# A nanobody interface on an Enterobacterales DNA-binding protein

A glutamine on a β-strand of the target, a DNA-binding protein from Enterobacterales, lay where the CDR2 and CDR3 loops of the starting nanobody met. Around it, the site extended across neighbouring strands and onto a helical surface.

Target sequence: MANYGLFVKGKMLGARQRPKVNGQGYYNEIGVGLEIPDGFGGTKSDQVIIRVSQSLVNAGLMNQANSFVGKLVQIPVYVRAWSMEGRDGVTYNLSNDAAITEIKG

Starting nanobody: QVQLQESGGGLVQPGGSLRLSCAASGSISSIDIVGWYRQVPGKERELVATILPSGSTGFADSARGRFTISRGNAKNTVYLQMNNLKPEDTAVYYCWSKPGEGFGAGTWGQGTQVTVSS

In silico complex, binder last:
């Protein structure tokens, strides 16, 4: 497991399989809950969606993620930027050698 | 509310086979994301196998090549076929499931004991 790189740290929400808009197949996703500053001295809830490759699905990562629901985790990711029709964003992807690690605080 | 019941556990010799079943009951129409886990006393539950709504399957390294997972004709049953069993496969096996498109808590079954001993 990589000890360095880009990570998402937050509360594990679990894994889901979401049908693609075109009806051809599914997105495999892990959700991580965040608490981020709201600009007024408090926090707001947010979430990060992390895509899971088919090879990691075959390795059981989806159910591994579900076994950590509610726990504070650190998840290695890589980021791909996209831009389309005046919109832009990023997709977070679970690193190919990933393991989901529970962390304390 | 989903209730899950595992069955098919038992005592088997090394090299033998068992088929575990996980059946859902109550108000559910199907089991969506399904995982089989196992637990040895004093250790954490560990993933063994998963099957997703798409039909995609996944396995822990310890199970790959020896175990298979499939759905029954109705969407409320999942099977774990365990072949070439080894003493280290001895554990309580649990079925777990949740709806496929959302996040959130799933439901655990009661567990079924598998014992591999000569």
């Amino acid at each position: 497991m990589a000890n360095y790189g880009l990570f998402v740290k937050g509360k594990m929400l679990g894994a889901r399989q979401r049908p693609k808009v075109n009806g051809q197949g599914y997105y495999n996703e892990i959700g991580v809950g965040l608490e981020i500053p709201d600009g007024f001295g408090g926090t707001k809830s947010d979430q990060v969606i992390i895509r899971v490759s088919q090879s990691l699905v075959n390795a059981g990562l989806m159910n591994q993620a579900n076994s950590f629901v509610g726990k504070l985790v650190q998840i290695p990711v890589y980021v791909r930027a996209w831009s389309m029709e005046g919109r832009d964003g990023v997709t977070y992807n679970l690193s190919n050698d990933a393991a989901i690690t529970e962390i304390k605080g | 509310q989903v209730q899950l019941q595992e069955s098919g556990g038992g005592l088997v010799q090394p090299g033998g086979s068992l088929r575990l079943s996980c059946a859902a009951s109550g108000s559910i129409s199907s089991i969506d994301i399904v995982g089989w886990y196992r637990q040895v006393p004093g250790k954490e539950r560990e993933l063994v196998a998963t099957i997703l709504p798409s039909g995609s399957t996944g396995f822990a390294d310890s199970a790959r090549g020896r175990f298979t997972i499939s759905r029954g004709n109705a969407k409320n049953t999942v099977y774990l076929q365990m072949n070439n069993l080894k003493p280290e496969d001895t554990a309580v096996y649990y079925c777990w499931s949740k709806p496929g498109e959302g996040f959130g808590a799933g439901t655990w079954g009661q567990g079924t004991q598998v014992t591999v001993s000569s």

Structures and outcomes were computed, not measured, with each edit judged by how a structure-predicting model scored the interface. Numbering is sequential along each chain and follows no antibody scheme; the glutamine was target Gln17. Each round edited the incumbent, the best nanobody so far, and edits were carried forward only if the variant ranked higher.

## Contacts along the strand and helices

Round 1 changed isoleucine 33 to leucine in CDR1 and lysine 98 to tryptophan in CDR3. Ile33 had rested against target Arg16, while Lys98 had hydrogen-bonded to the backbone of target Ala15. The variant ranked far lower and could not be placed reliably. A rigid indole may have been a poor substitute for lysine's flexible, charged donor, although neither edit was tested alone.

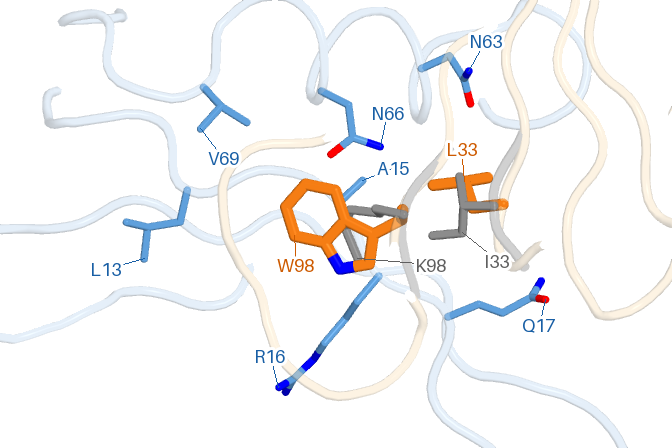
Isoleucine 33 to leucine and lysine 98 to tryptophan, overlaid on the incumbent's pose near target Ala15 and Arg16, with old side chains gray, new ones orange and target residues blue. Only one of the repeated predictions is pictured each time, with dashes for its possible hydrogen bonds; the discussion ignores those that don't recur across predictions.

Round 2 changed serine 54 to glutamate in CDR2. The serine had hydrogen-bonded to target Gln17 through both backbone and side chain, and lay against target Tyr26. The result was a poorer predicted binder, with no dependable pose. Glutamate was probably too long to reproduce the hydroxyl's close fit.

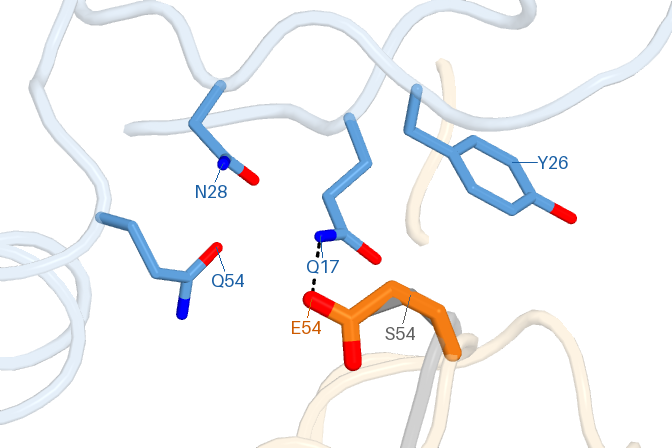
Serine 54 to glutamate, beside target Gln17, Tyr26, Asn28 and Gln54.

Round 3 combined phenylalanine 59 to histidine in CDR2 with glycine 100 to asparagine in CDR3. The original residues had made backbone-to-backbone hydrogen bonds with target Asn58 and Gln17, respectively. The pair was inferior by the score, and its placement was uncertain. Such bonds need no side chain, so any effect on them was presumably indirect, perhaps through a loop shape that suited glycine.

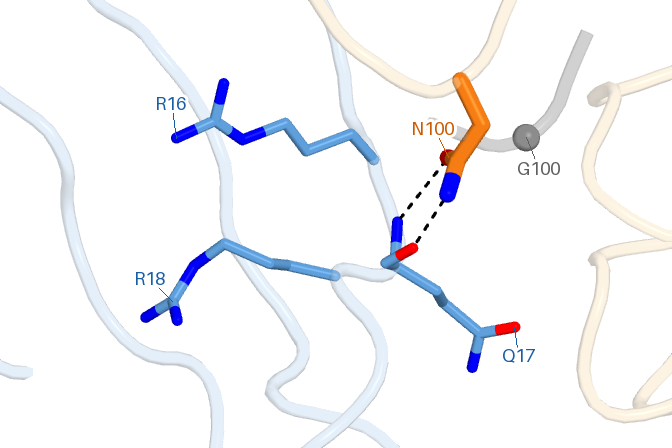
Glycine 100 to asparagine, beside target Arg16, Gln17 and Arg18.

In round 4, the edit was serine 56 to arginine, at a CDR2 position that had hydrogen-bonded to Gln54 on a target helix. The design ranked lower. Its contacts could not be established, but a long, charged side chain may have overshot a partner within serine's reach.

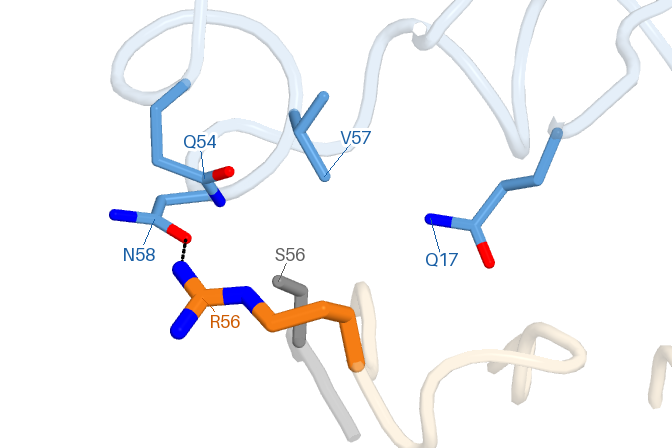
Serine 56 to arginine, near target Gln54, Val57 and Asn58.

Round 5 changed glycine 58 to arginine and phenylalanine 59 to tryptophan, both in CDR2. Gly58 had only grazed the target from Val57 to Gly60, next to the backbone bond between binder Phe59 and target Asn58. This was a much poorer predicted binder, lacking a settled pose. The added bulk, the charge or both may have disturbed the approach to the helix.

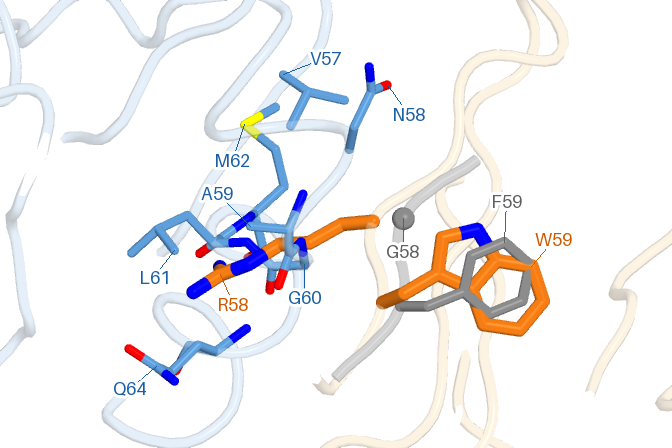
Glycine 58 to arginine and phenylalanine 59 to tryptophan, overlaid on the incumbent's pose near target Val57, Asn58 and Gly60.

Round 6 paired tryptophan 96 to isoleucine with lysine 98 to glycine in CDR3. Trp96 had leaned on target Asn66, and Lys98 had bonded to the backbone of target Ala15. The variant was far inferior by the score and had no trustworthy placement. Glycine cannot supply lysine's amine and isoleucine offers less surface than tryptophan, so either loss could have mattered.

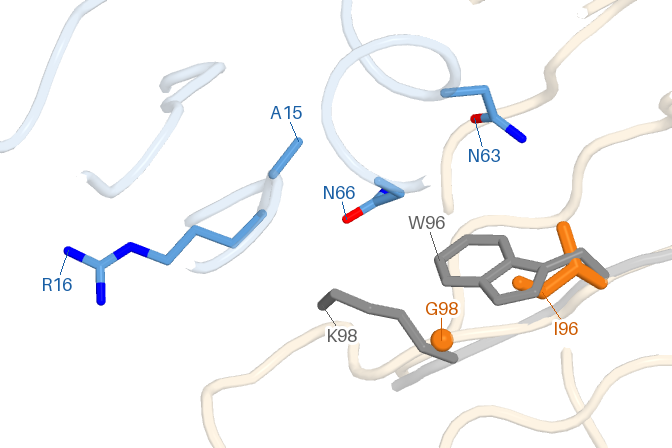
Tryptophan 96 to isoleucine and lysine 98 to glycine, overlaid on the incumbent's pose near target Ala15 and Asn66.

Round 7 changed serine 54 to arginine and, in CDR3, glycine 104 to glutamine. Ser54 had engaged target Gln17 and Tyr26, while the Gly104 backbone had bonded to that of target Leu13. The design ranked far lower, with its pose unresolved. Both edits put long side chains where the binder's backbone met the target, making crowding plausible.

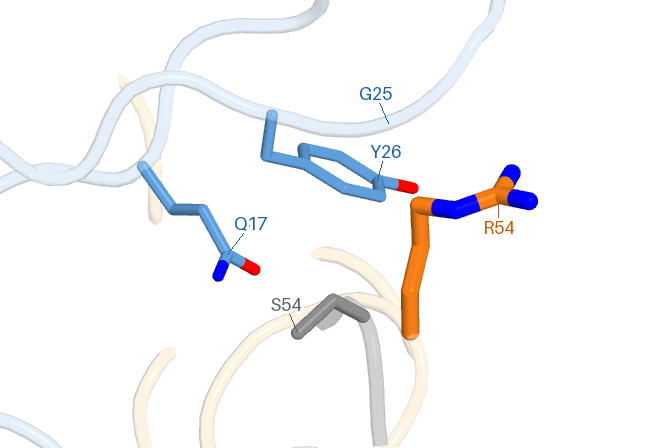
Serine 54 to arginine, overlaid on the incumbent's pose near target Gln17, Gly25 and Tyr26.

Round 8 combined leucine 52 to serine with proline 53 to alanine in CDR2. Both residues had touched target Gln17, with the leucine also reaching target Met62 and the proline target Tyr26. A much poorer predicted binder resulted. No reliable complex emerged, but the pair probably gave up nonpolar contact along with proline's restraint on the loop.

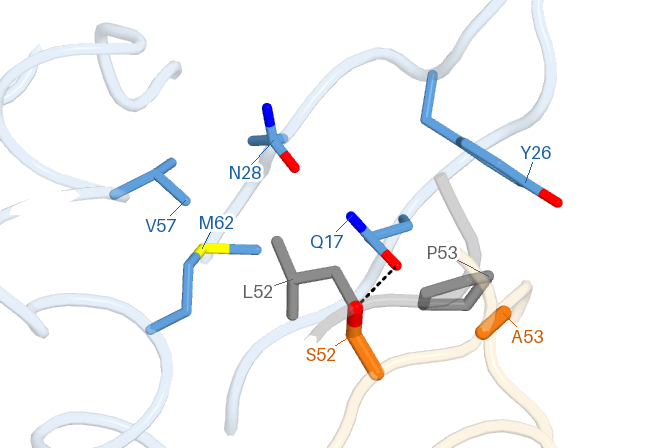
Leucine 52 to serine and proline 53 to alanine, near target Gln17, Tyr26 and Met62.

## The helix-facing side of CDR2 and the strand-facing side of CDR3

Round 9 changed glycine 58 to leucine, where the binder had skimmed the target from Val57 to Gly60. The variant ranked higher and became the incumbent. Leu58 only brushed target Val57, Asn58, Gly60 and Asn63, while binder Ile33 lost its packing against target Arg16 and binder Leu52 its packing against target Met62. These contacts did not explain the gain.

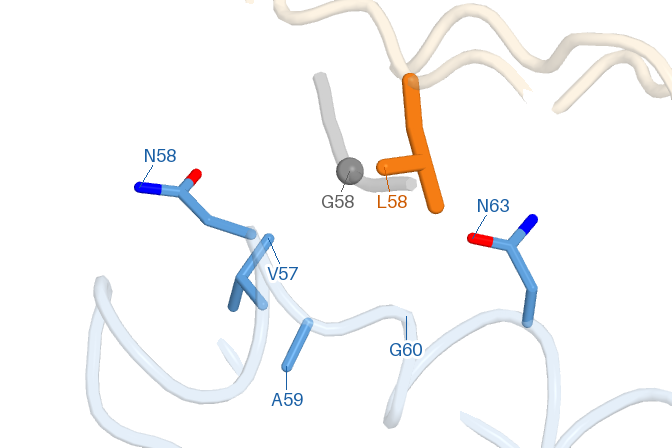
Glycine 58 to leucine, near target Val57, Asn58, Gly60 and Asn63.

Round 10 brought leucine 52 to phenylalanine and phenylalanine 103 to tryptophan. Leu52 had rested on target Gln17, and Phe103 in CDR3 had covered a target patch comprising Leu13 through Arg16, Ile30, Gly31 and Ile49. The pair was superior by the score and was carried forward.

Phe52 reached target Val57 and Met62 as well as Gln17. Trp103 kept most of its patch, exchanged target Ile49 for Glu29 and hydrogen-bonded to target Gln47, while binder Ala105 settled against target Val69. Larger aromatic surfaces probably filled these partly nonpolar sites better, with the target's glycines leaving room for an indole, but the credit could not be divided.

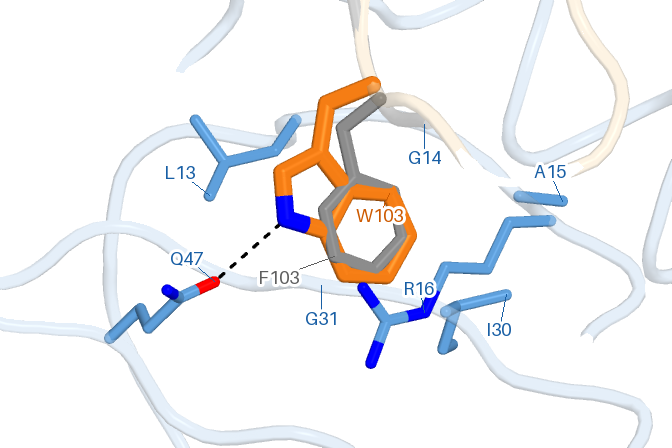
Phenylalanine 103 to tryptophan, against target Leu13 through Arg16, Ile30, Gly31 and Gln47.

Round 11 changed phenylalanine 52 to valine, replacing the ring that had spanned target Gln17, Val57 and Met62. The design ranked far lower and had no credible pose. Valine was probably too short to bridge strand and helix, and this isolated edit suggested that hydrophobicity alone was insufficient here.

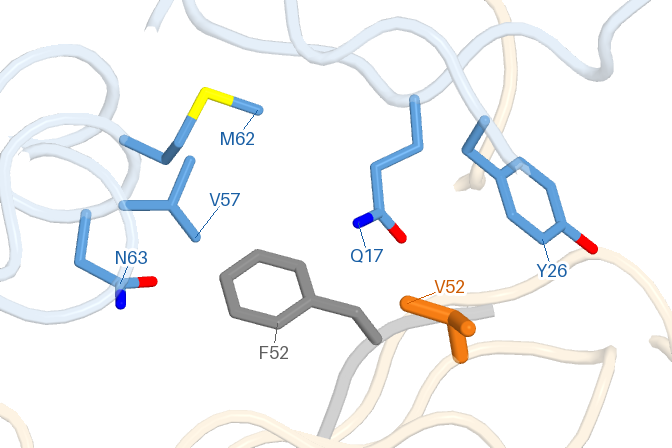
Phenylalanine 52 to valine, near target Gln17, Val57 and Met62.

Round 12 combined leucine 58 to alanine with glycine 102 to leucine. By then Leu58 lay against target Asn58, while Gly102 in CDR3 had only glancing contact with target Ala15 and Arg16. The variant was a better predicted binder and replaced the incumbent. Both positions kept their contacts, and binder Ser56 regained a hydrogen bond to target Gln54 that had lapsed. The smaller alanine may have let CDR2 settle, though Leu102 could also have contributed.

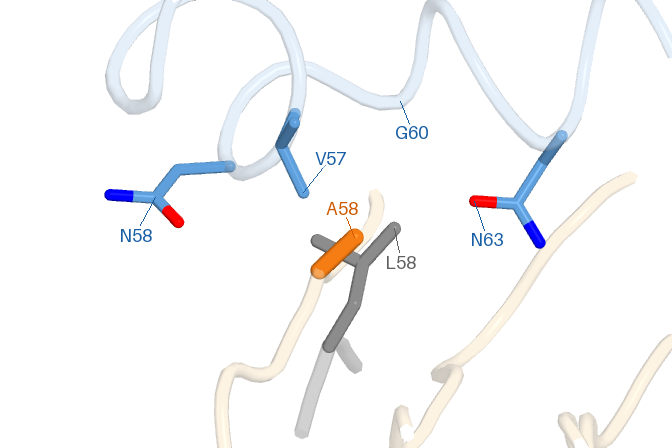
Leucine 58 to alanine, near target Val57, Asn58, Gly60 and Asn63.

## The loops around target Arg16, Gln17 and Tyr26

Round 13 changed serine 54 to arginine, this time with phenylalanine 59 to leucine. Ser54 still bonded to target Gln17 and touched Tyr26, whereas Phe59 now scarcely met target Asn58. By the score the variant was far inferior, and its position on the target was unclear. The serine's closer involvement made its loss the likelier cause, without proving it.

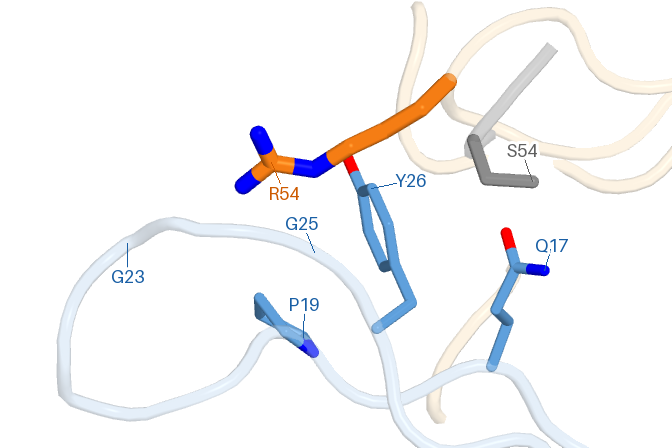
Serine 54 to arginine, overlaid on the incumbent's pose near target Gln17, Pro19 and Tyr26.

Round 14 paired phenylalanine 52 to leucine with glycine 100 to glutamine. Phe52 had contacted target Gln17, Val57 and Met62, and Gly100 had bonded backbone to backbone with that glutamine. The design ranked far lower, leaving no pose firm enough to interpret. Leucine had allowed a defined complex earlier, which cast suspicion on Gln100, although losing the ring may also have been costly.

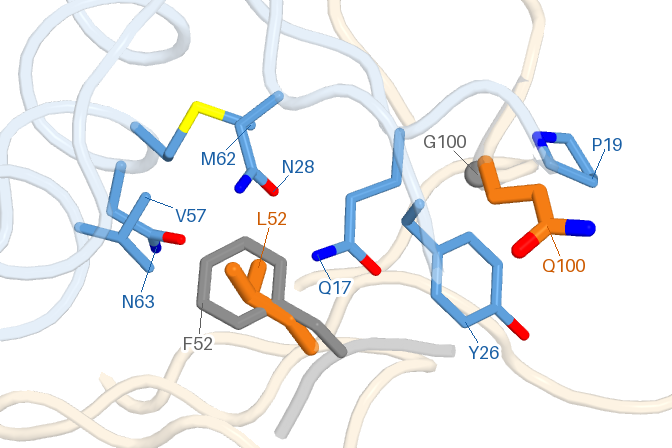
Phenylalanine 52 to leucine and glycine 100 to glutamine, near target Gln17, Pro19, Val57 and Met62.

Round 15 changed serine 54 to threonine, adding a methyl group to the residue that had bonded to target Gln17 and rested on Tyr26. The outcome was a much poorer predicted binder. Thr54 still touched the tyrosine but lost the bonds to the glutamine, and binder Ser56 lost its bond to target Gln54. A hydroxyl was evidently not enough, and the branch probably pushed the loop out of hydrogen-bonding alignment.

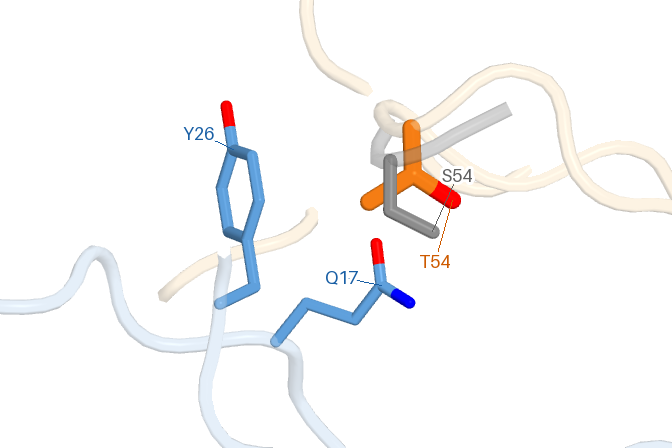
Serine 54 to threonine, beside target Gln17 and Tyr26.

Round 16 edited CDR1, changing isoleucine 31 to glycine and isoleucine 33 to methionine. Ile31 had made no consistent target contact, and Ile33 only grazed target Ala15, Arg16 and Gln17. The variant ranked higher, and both edits were kept. Gly31 likewise found no lasting partner, but Met33 lay against target Arg16. Flexible methionine may have suited the arginine's aliphatic stem, although an effect of Gly31 on loop shape could not be excluded.

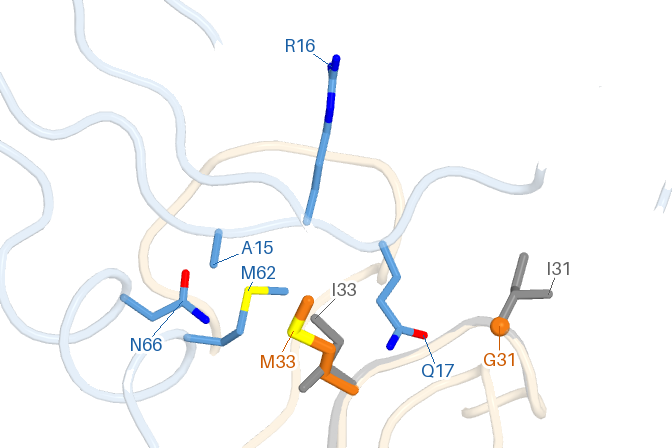
Isoleucine 31 to glycine and isoleucine 33 to methionine, with target Ala15, Arg16 and Gln17.

Round 17 combined serine 54 to leucine with phenylalanine 59 to tyrosine. Ser54 had retained its contacts with target Gln17 and Tyr26, and Phe59 its faint touch on target Asn58. The pair was far inferior by the score. Leu54 lay against target Gly25 and Tyr26 without bonding to Gln17, and Tyr59 had no steady partner. Nonpolar contact apparently could not replace the serine's hydrogen bonds, though the edits were not separated.

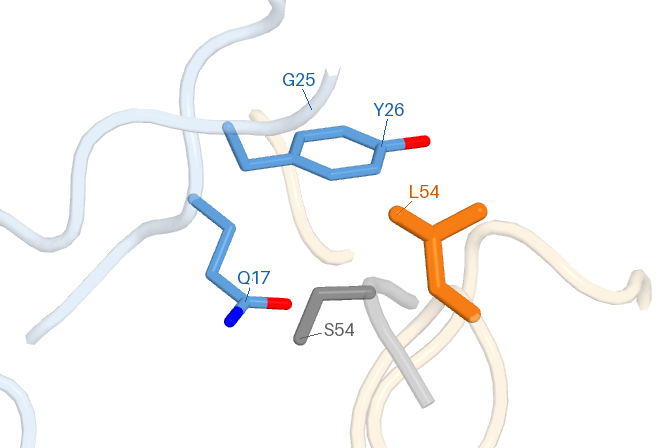
Serine 54 to leucine, beside target Gln17, Gly25 and Tyr26.

## The interface as a whole

The best design came from round 16 and ranked far higher than the start, with a confidently predicted interface. It carried isoleucine 31 to glycine, isoleucine 33 to methionine, leucine 52 to phenylalanine, glycine 58 to alanine, glycine 102 to leucine and phenylalanine 103 to tryptophan.

Final nanobody: QVQLQESGGGLVQPGGSLRLSCAASGSISSGDMVGWYRQVPGKERELVATIFPSGSTAFADSARGRFTISRGNAKNTVYLQMNNLKPEDTAVYYCWSKPGELWGAGTWGQGTQVTVSS

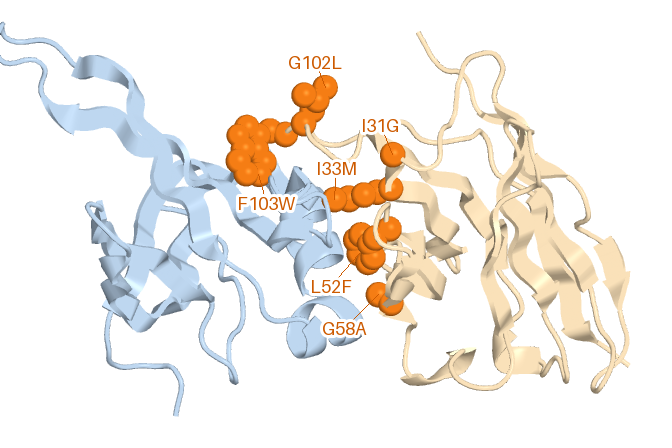
The final complex, with the target pale blue, the binder pale orange and side chains that differ from the start as orange spheres.

The predictions favored a binder that enclosed target Gln17. This meant serine at binder position 54 for hydrogen bonding, Pro53 against target Tyr26, Gly100 pairing with the glutamine's backbone, and a large hydrophobic residue at 52, preferably phenylalanine, reaching target Val57 and Met62. Along the helices, they favored binder Ser56 beside target Gln54 and alanine or leucine at binder position 58. Binder Tyr37, Leu47 and Thr50 met target Asn63 but were never varied.

On the weaker evidence of paired edits, the predictions also favored binder Trp103 across the strands, Met33 against target Arg16, Lys98 at the backbone of target Ala15 and Trp96 against target Asn66. They disfavored added side chains at binder Gly100 and Gly104, again only in pairs. The clearest things to avoid in the binder were a short side chain at 52, arginine at 56 and anything larger than serine at 54, even threonine.